# Mutating a nanobody against a phage-related protein

The target is a phage-related protein from Pseudomonadota.

Target sequence: MKRIEFRGTALVDLRDFPQSIKRDAGFQLDKVQNGLPPDDFKPMKTIGAGVVELRVRDESGAFRVVYVAKFESAIYLLHCFQKKTPKGRQA

Starting nanobody, numbered sequentially: QVQLQESGGGLVQAGGSLRLSCTTSGFTSSLNNISWFRQAPGEEREFVGAINWFVGFRDYADSVKGRFTISRDNAKNTFYLQMNSLKTEDTAVYYCAKTVTWGNYKRSGDPSYWGQGTQVTVSS

Backbone model:
């Protein structure tokens, strides 16, 4: 099971998300720490090798947690944000 | 392998306080999340509360909200349940538990790992 670390403001931003988003992100990050893929993610090749965008949502919108997990000992949270919802899309 | 061990139970008077510990072992790094459950004689296990320390998530059953607090000591791989303003209705065996994959942290059937439990008895 890997450690989980953070860079910049990623942790503060994550902890400011809605309760249900923090709950779901916590479960998904726990899976990643145990070597399992999250349920909904996108590789971010243009950002770097091993960079992944974890995707979670609730009625308030869509949220993203960008992390890198190529290292043996740790996962690093890089950036966390709420995505603007495209017009006509429901949460 | 992964093990959870509760301690700190005992006899306490109503209105009193008690702190339970859940020590985790068998991991290569500290856990960020666990749940607490309790079971009174002849009853089903019921949810007490849960924490994910890393993401800053905490949730509590309505019956204990405002009285119980969950925390973590990263240095010792230990989670705590601080129980204040105890009532006789809080008498139960208390368990810490961990859900590893798909599951609901509030459902007593979903955790993959359980501690052996610690008895809390609240006298009037």
């Amino acid at each position: 099971m890997k450690r989980i670390e953070f860079r910049g403001t990623a942790l503060v931003d994550l902890r400011d998300f809605p309760q249900s988003i923090k709950r779901d992100a916590g479960f998904q990050l726990d899976k990643v720490q145990n070597g399992l893929p999250p349920d909904d993610f996108k590789p971010m090749k243009t950002i770097g090798a091993g960079v992944v965008e974890l995707r979670v949502r609730d009625e308030s919108g869509a949220f993203r947690v960008v992390y890198v997990a190529k290292f043996e000992s740790a996962i690093y949270l890089l950036h966390c944000f709420q995505k603007k919802t495209p017009k006509g899309r429901q949460a | 392998q992964v093990q959870l061990q509760e301690s700190g139970g005992g006899l306490v008077q109503a209105g009193g306080s008690l702190r339970l510990s859940c020590t985790t072992s068998g991991f290569t790094s500290s856990l960020n999340n666990i749940s607490w459950f309790r079971q009174a004689p002849g009853e089903e296990r019921e949810f007490v509360g849960a924490i994910n320390w890393f993401v800053g998530f905490r949730d509590y059953a309505d019956s204990v909200k405002g009285r119980f607090t969950i925390s973590r000591d990263n240095a010792k791989n230990t989670f705590y349940l601080q129980m204040n303003s105890l009532k006789t209705e809080d008498t139960a065996v208390y368990y810490c538990a961990k859900t590893v994959t798909w599951g609901n942290y509030k459902r007593s059937g979903d955790p993959s790992y359980w501690g052996q439990g610690t008895q809390v008895t609240v006298s009037s």

All structures and binding effects here are computed predictions, not experimental measurements.

## F57Q, K98R, G103V

Q: What happens when the nanobody takes F57Q in its CDR2 loop and K98R and G103V in CDR3?

A: A large loss is predicted. In the parent, Phe57 lies against target Gln19, Lys22 and Arg23, and Lys98 forms a salt bridge with target Asp30. The candidate cannot be reliably placed, perhaps because glutamine covers those long side chains less well than a ring.

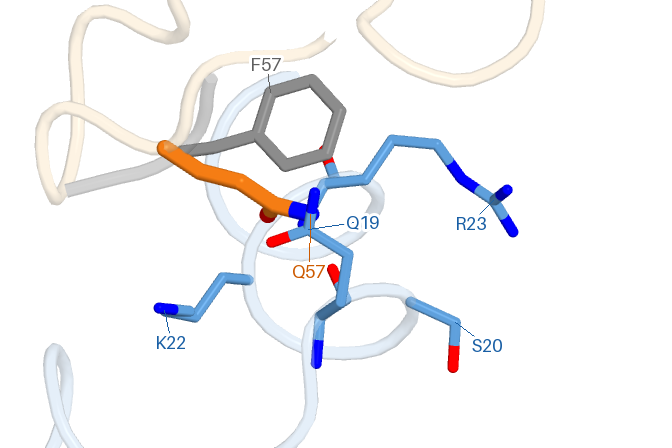
F57Q overlaid on the parent's pose near target Gln19, Lys22 and Arg23, with the old side chain gray, the new orange and the target blue. Only one of the repeated predictions is pictured each time, with dashes for its possible hydrogen bonds; the text counts only contacts that most of the models share.

## S29Y, V55A, F57I

Q: What if CDR1 gains a ring while two CDR2 side chains shrink?

A: The candidate ranks far worse, with no dependable pose. Binder Ser29 normally meets target Arg3, and Val55 nestles against target Leu14, Lys22 and Gly26. Alanine may underfill that helical patch.

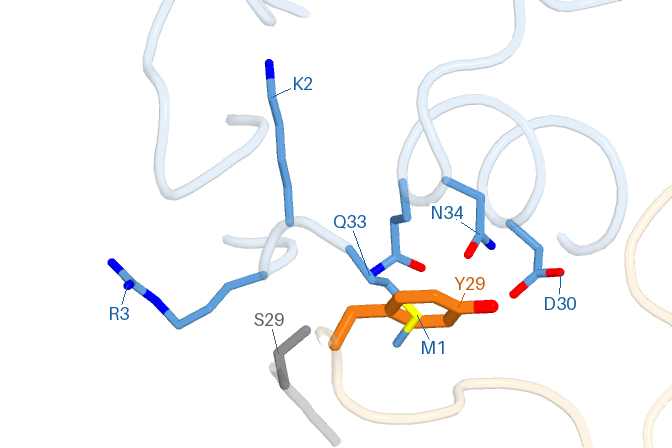
S29Y overlaid on the parent's pose near target Met1, Lys2 and Arg3.

## F27S, V55Y, T101N

Q: How does tyrosine at 55 fare alongside F27S and T101N?

A: The set is predicted to impair binding severely, leaving the pose uncertain. Binder Phe27 and Thr101 only graze target Met1 and Lys31, respectively, so crowding by Tyr55 is a plausible cause.

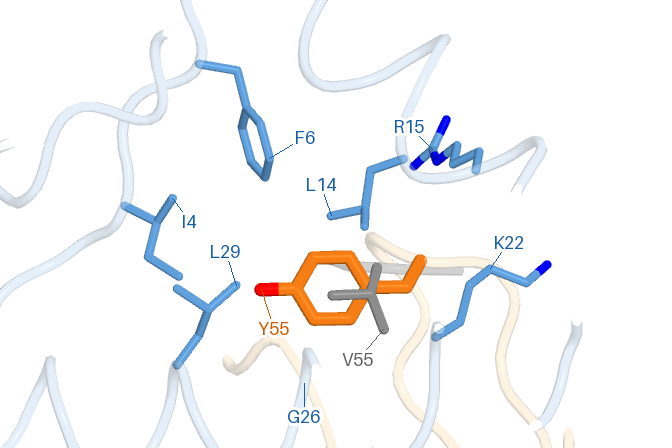
V55Y near target Leu14, Lys22 and Gly26.

## F27V, S29R, G103R

Q: What do two new arginines and a smaller residue 27 do?

A: They are predicted to be neutral, and the parent stays. Binder positions 27 to 29 lose contacts with target Met1 and Arg3, including Thr28's hydrogen bond, while Arg103 brushes target Asp39. Those CDR1 contacts appear dispensable here.

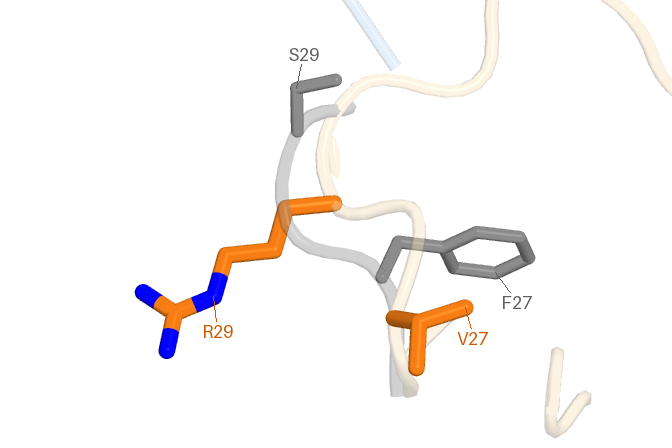
S29R and F27V, with the parent overlaid on the new pose and no target residue close enough to draw.

## L31I, G56E, V100R

Q: What follows from adding an acid to CDR2 and a base to CDR3, along with L31I?

A: The candidate ranks better and becomes the parent. Glu56 keeps glycine's backbone hydrogen bond to target Lys22 and adds packing and a salt bridge with target Arg15. That charge pairing is the likeliest benefit, though it is not tested alone. Ile31 still meets target Met1, Arg100 makes only marginal contact, and binder Asn33 loses its hydrogen bond to target Asp30.

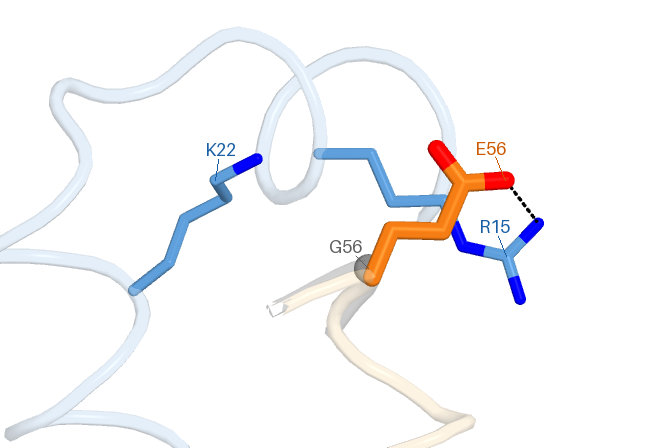
G56E beside target Arg15 and Lys22.

## N32L, W53L, T99S

Q: How do leucines in CDR1 and CDR2 combine with serine in CDR3?

A: They give a large predicted loss and no reliable pose. The replaced binder residues only skim the target in the parent, so contacts do not explain the result.

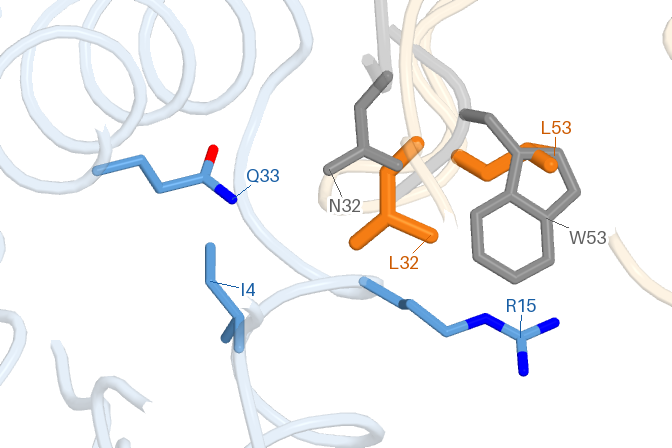
N32L and W53L near target Ile4, Arg15 and Gln33.

## S30G, T99P, W102G

Q: What is the effect of two glycines and a proline across CDR1 and CDR3?

A: The mutations are predicted to be beneficial, and all carry forward. Gly102 gives up tryptophan's packing against target Phe27, Pro99 makes no lasting contact, and Gly30 stays peripheral. However, binder Thr101 now rests on target Lys31 and hydrogen-bonds to Asn34. Proline restricts a backbone and glycine frees it, so together they may reshape CDR3.

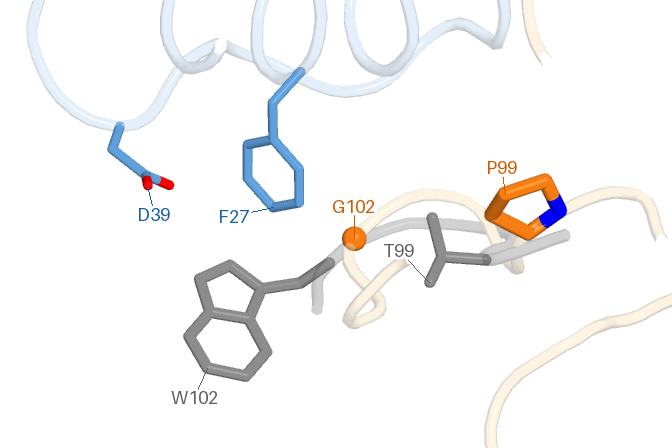
W102G and T99P with target Phe27 and Asp39.

## S29Y, G30A, V55W

Q: What happens when binder positions 29, 30 and 55 all grow?

A: The candidate ranks far worse and has no trustworthy pose. Tyrosine may disrupt Ser29's hydrogen bonds to the backbone of target Met1 and Arg3, and tryptophan probably overfills Val55's site beside target Gly26.

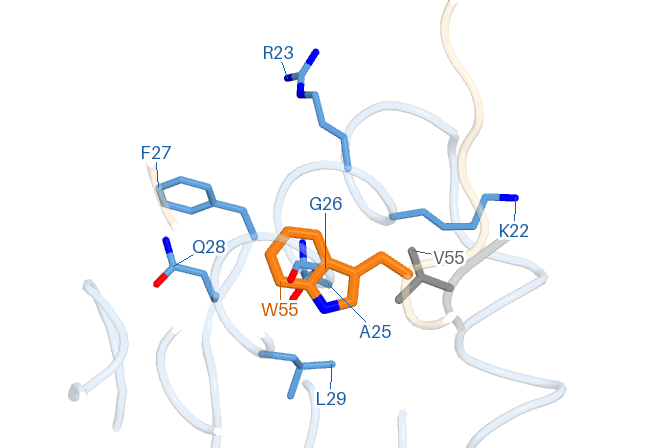
V55W overlaid on the parent's pose near target Lys22, Gly26 and Leu29.

## T28V, S29W, F57H

Q: How does a more hydrophobic CDR1 fare with histidine at 57?

A: The combination is predicted to destabilize the complex greatly, and its placement is unresolved. Binder Thr28 has little contact to lose, which points toward losing Ser29's hydroxyl or Phe57's packing against target Gln19 and Arg23.

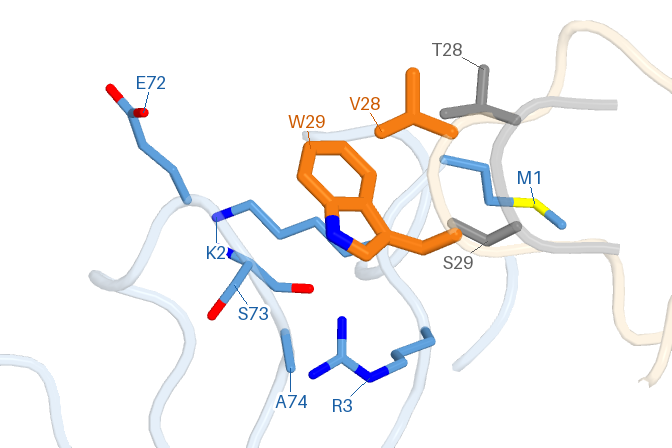
S29W and T28V near target Met1, Lys2 and Arg3.

## F54M, F57L, T101R

Q: What if both CDR2 phenylalanines become aliphatic and Thr101 becomes arginine?

A: A large predicted loss follows, without a credible pose. In the parent, Phe54 fills a hydrophobic pocket of target Ile4, Leu11, Leu14 and Leu77. Methionine may fit it poorly, and Arg101 could repel target Lys31, but the effects cannot be separated.

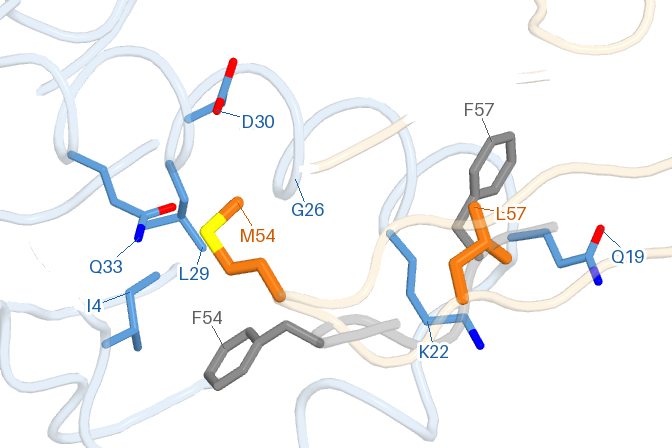
F54M and F57L near target Ile4, Gln19 and Lys22.

## F54L, F57N, Y105L

Q: What comes of removing three aromatic rings from the binder?

A: The candidate ranks far worse. Leu54 keeps target Ile4 but trades the other pocket residues for Phe6 and Leu29. Asn57 hydrogen-bonds to target Gln19, whose bond to binder Arg58's backbone disappears, and Leu105 loses tyrosine's contact with target Arg23. New polar links, from binder Asn32 to target Gln33 and binder Asp59 to target Arg23, apparently cannot compensate.

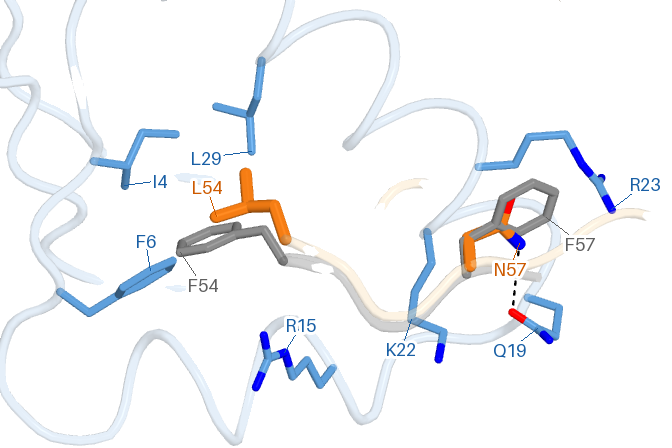
F54L and F57N near target Ile4, Phe6, Gln19 and Arg23.

## T28I, S29E, F54Q

Q: How does a polar residue 54 fare with two CDR1 mutations?

A: The set is predicted to be deleterious. Gln54 hydrogen-bonds to target Gln33 but leaves the pocket's leucines, while Glu29 loses serine's bonds to the target backbone and Ile28 makes no stable contact. Lost hydrophobic burial may contribute.

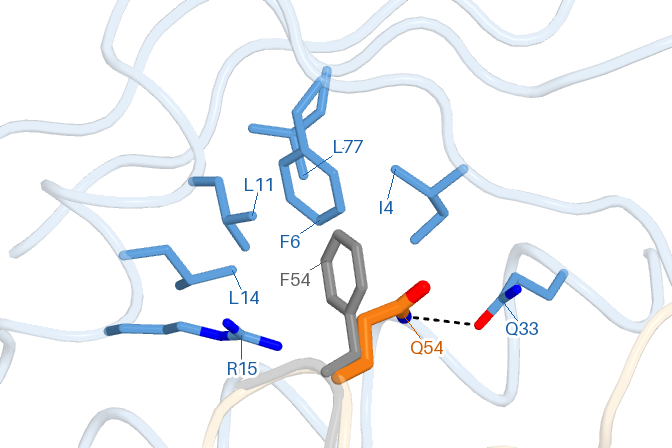
F54Q with target Ile4, Phe6, Leu11 and Gln33.

## F54W, E56R, F57L

Q: What does a CDR2 charge reversal do when flanked by F54W and F57L?

A: The predicted loss is large, and no firm pose emerges. Arg56 would put a positive charge beside target Arg15, replacing attraction with repulsion, and Trp54 may be too bulky.

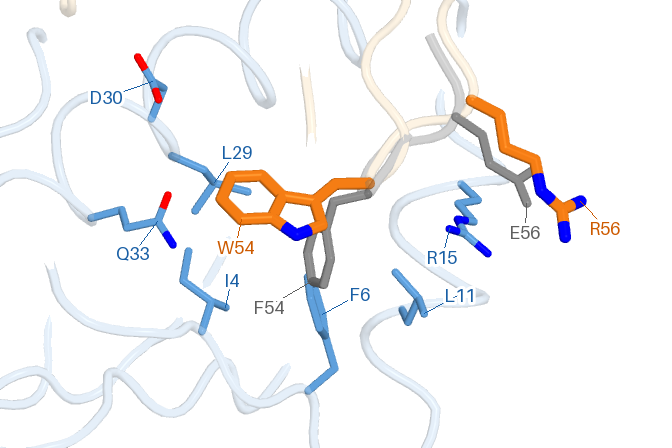
F54W and E56R near target Ile4, Leu11 and Arg15.

## V55G, E56Q, Y105F

Q: How does glycine at 55 fare with two conservative mutations?

A: This candidate ranks far worse, its position undetermined. Gly55 has no side chain to offer target Leu14, and neutral Gln56 cannot form a salt bridge with target Arg15. The role of binder Tyr105's hydroxyl remains unknown.

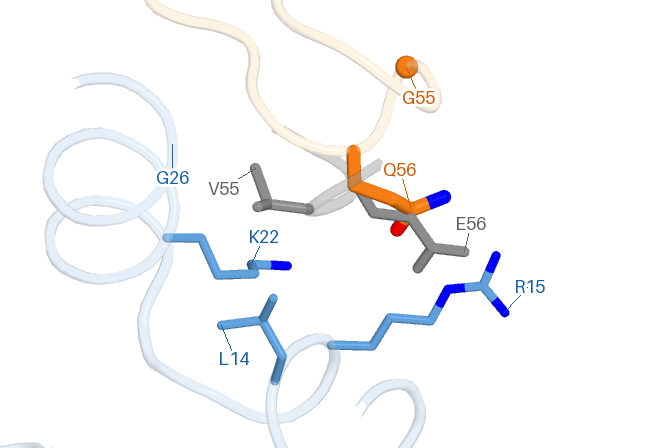
E56Q and V55G near target Leu14, Arg15, Lys22 and Gly26.

## S29P, G30V, Y105V

Q: What do proline and valine in CDR1 do, together with valine in CDR3?

A: They are predicted to impair binding. Pro29 lies along the target's first three residues but lacks serine's hydrogen bonds, and Val30 remains peripheral. Val105 meets target Phe27 instead of Arg23. The new nonpolar contacts seem a poor exchange.

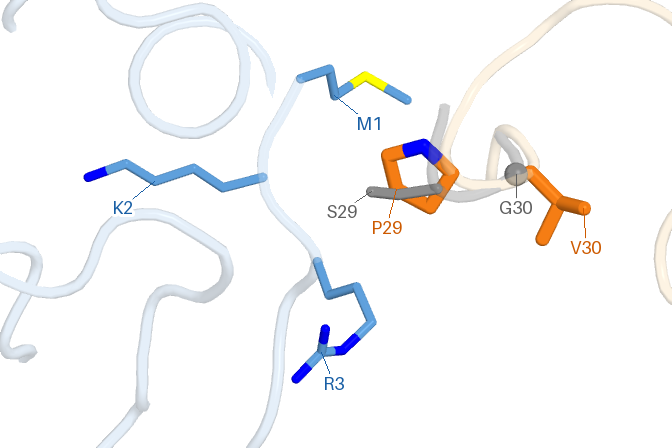
S29P and G30V beside target Met1, Lys2 and Arg3.

## S29L, F54Y, T101V

Q: What if binder position 54 gains a hydroxyl while 29 and 101 lose theirs?

A: The result is a large predicted loss. Tyr54 hydrogen-bonds to target Ile4's backbone but no longer reaches the pocket's leucines. Leu29 and Val101 still touch the target, yet their side chains cannot hydrogen-bond, which may add to the cost.

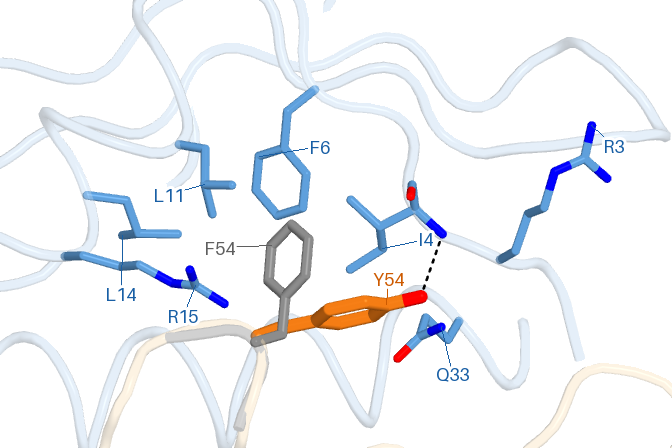
F54Y near target Ile4, Phe6, Leu11 and Leu14.

## E56D, F57L, T101N

Q: How do three mutations that each preserve charge and polarity fare?

A: They are predicted to be strongly deleterious, with no secure pose. The shorter Asp56 may struggle to reach target Arg15, Leu57 lacks a flat face, and Asn101 may misalign with target Asn34.

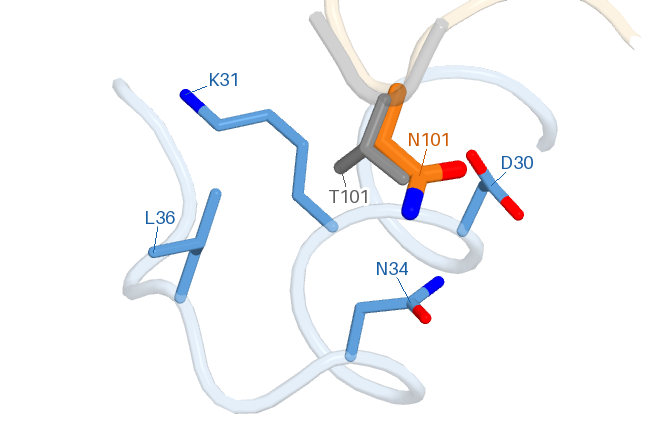
T101N overlaid on the parent's pose near target Asp30, Lys31 and Asn34.

## N33P, F54I, R58T

Q: What happens with proline in CDR1 and two β-branched residues in CDR2?

A: A gain is predicted, and all three mutations are kept. Ile54 retains target Ile4 and the backbone bond to Arg15, but not the pocket's leucines. Thr58 preserves the backbone bond to target Gln19, and Pro33 only grazes target Asp30. Binder Phe27 and Thr101 gain packing against target Met1 and Asp30, respectively, while Ser29 loses its bond to Met1. These contacts do not clearly explain the gain, though a stiffer loop or less positive charge near a basic surface might.

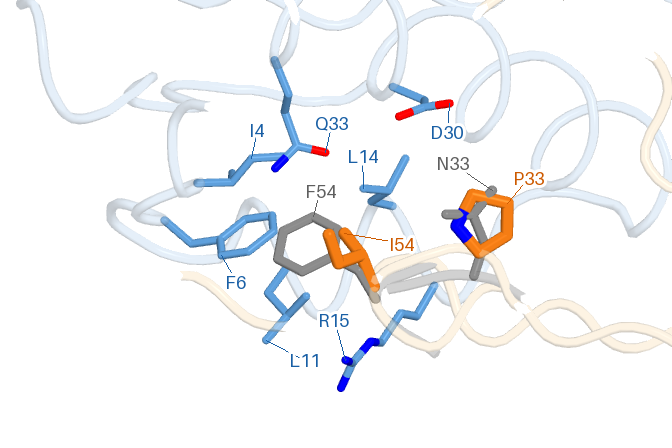
F54I and N33P near target Ile4, Arg15 and Asp30.

## What this target wants from a binder

The last candidate is the best overall and ranks far better than the start. It carries S30G, L31I, N33P, F54I, G56E, R58T, T99P, V100R and W102G.

Final sequence: QVQLQESGGGLVQAGGSLRLSCTTSGFTSGINPISWFRQAPGEEREFVGAINWIVEFTDYADSVKGRFTISRDNAKNTFYLQMNSLKTEDTAVYYCAKPRTGGNYKRSGDPSYWGQGTQVTVSS

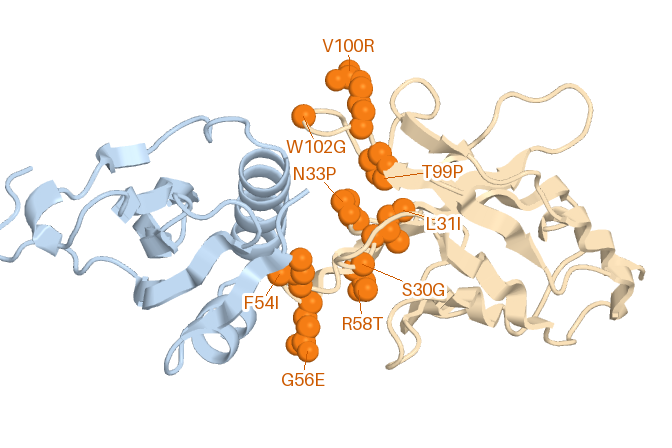
The final complex, with the target pale blue, the binder pale orange and side chains that differ from the start as orange spheres.

The predictions favor an interface centered on CDR2, with backbone hydrogen bonds to target Arg15, Gln19 and Lys22. They favor isoleucine or phenylalanine at binder position 54 against target Ile4, compact Val55 beside target Gly26, acidic Glu56 opposite target Arg15, and aromatic Phe57 across target Gln19 and Arg23. Around this core, small Ser29 meets target Arg3, Thr101 hydrogen-bonds to target Asn34, and Tyr105 covers target Arg23.

The predictions disfavor resizing Val55, replacing Phe57 or Thr101, and shortening, neutralizing or reversing the acid at 56. Hydrophobicity alone seems insufficient at 54, where leucine, methionine and tryptophan all accompany large predicted losses. Because mutations always come in threes, each single-residue preference remains an inference.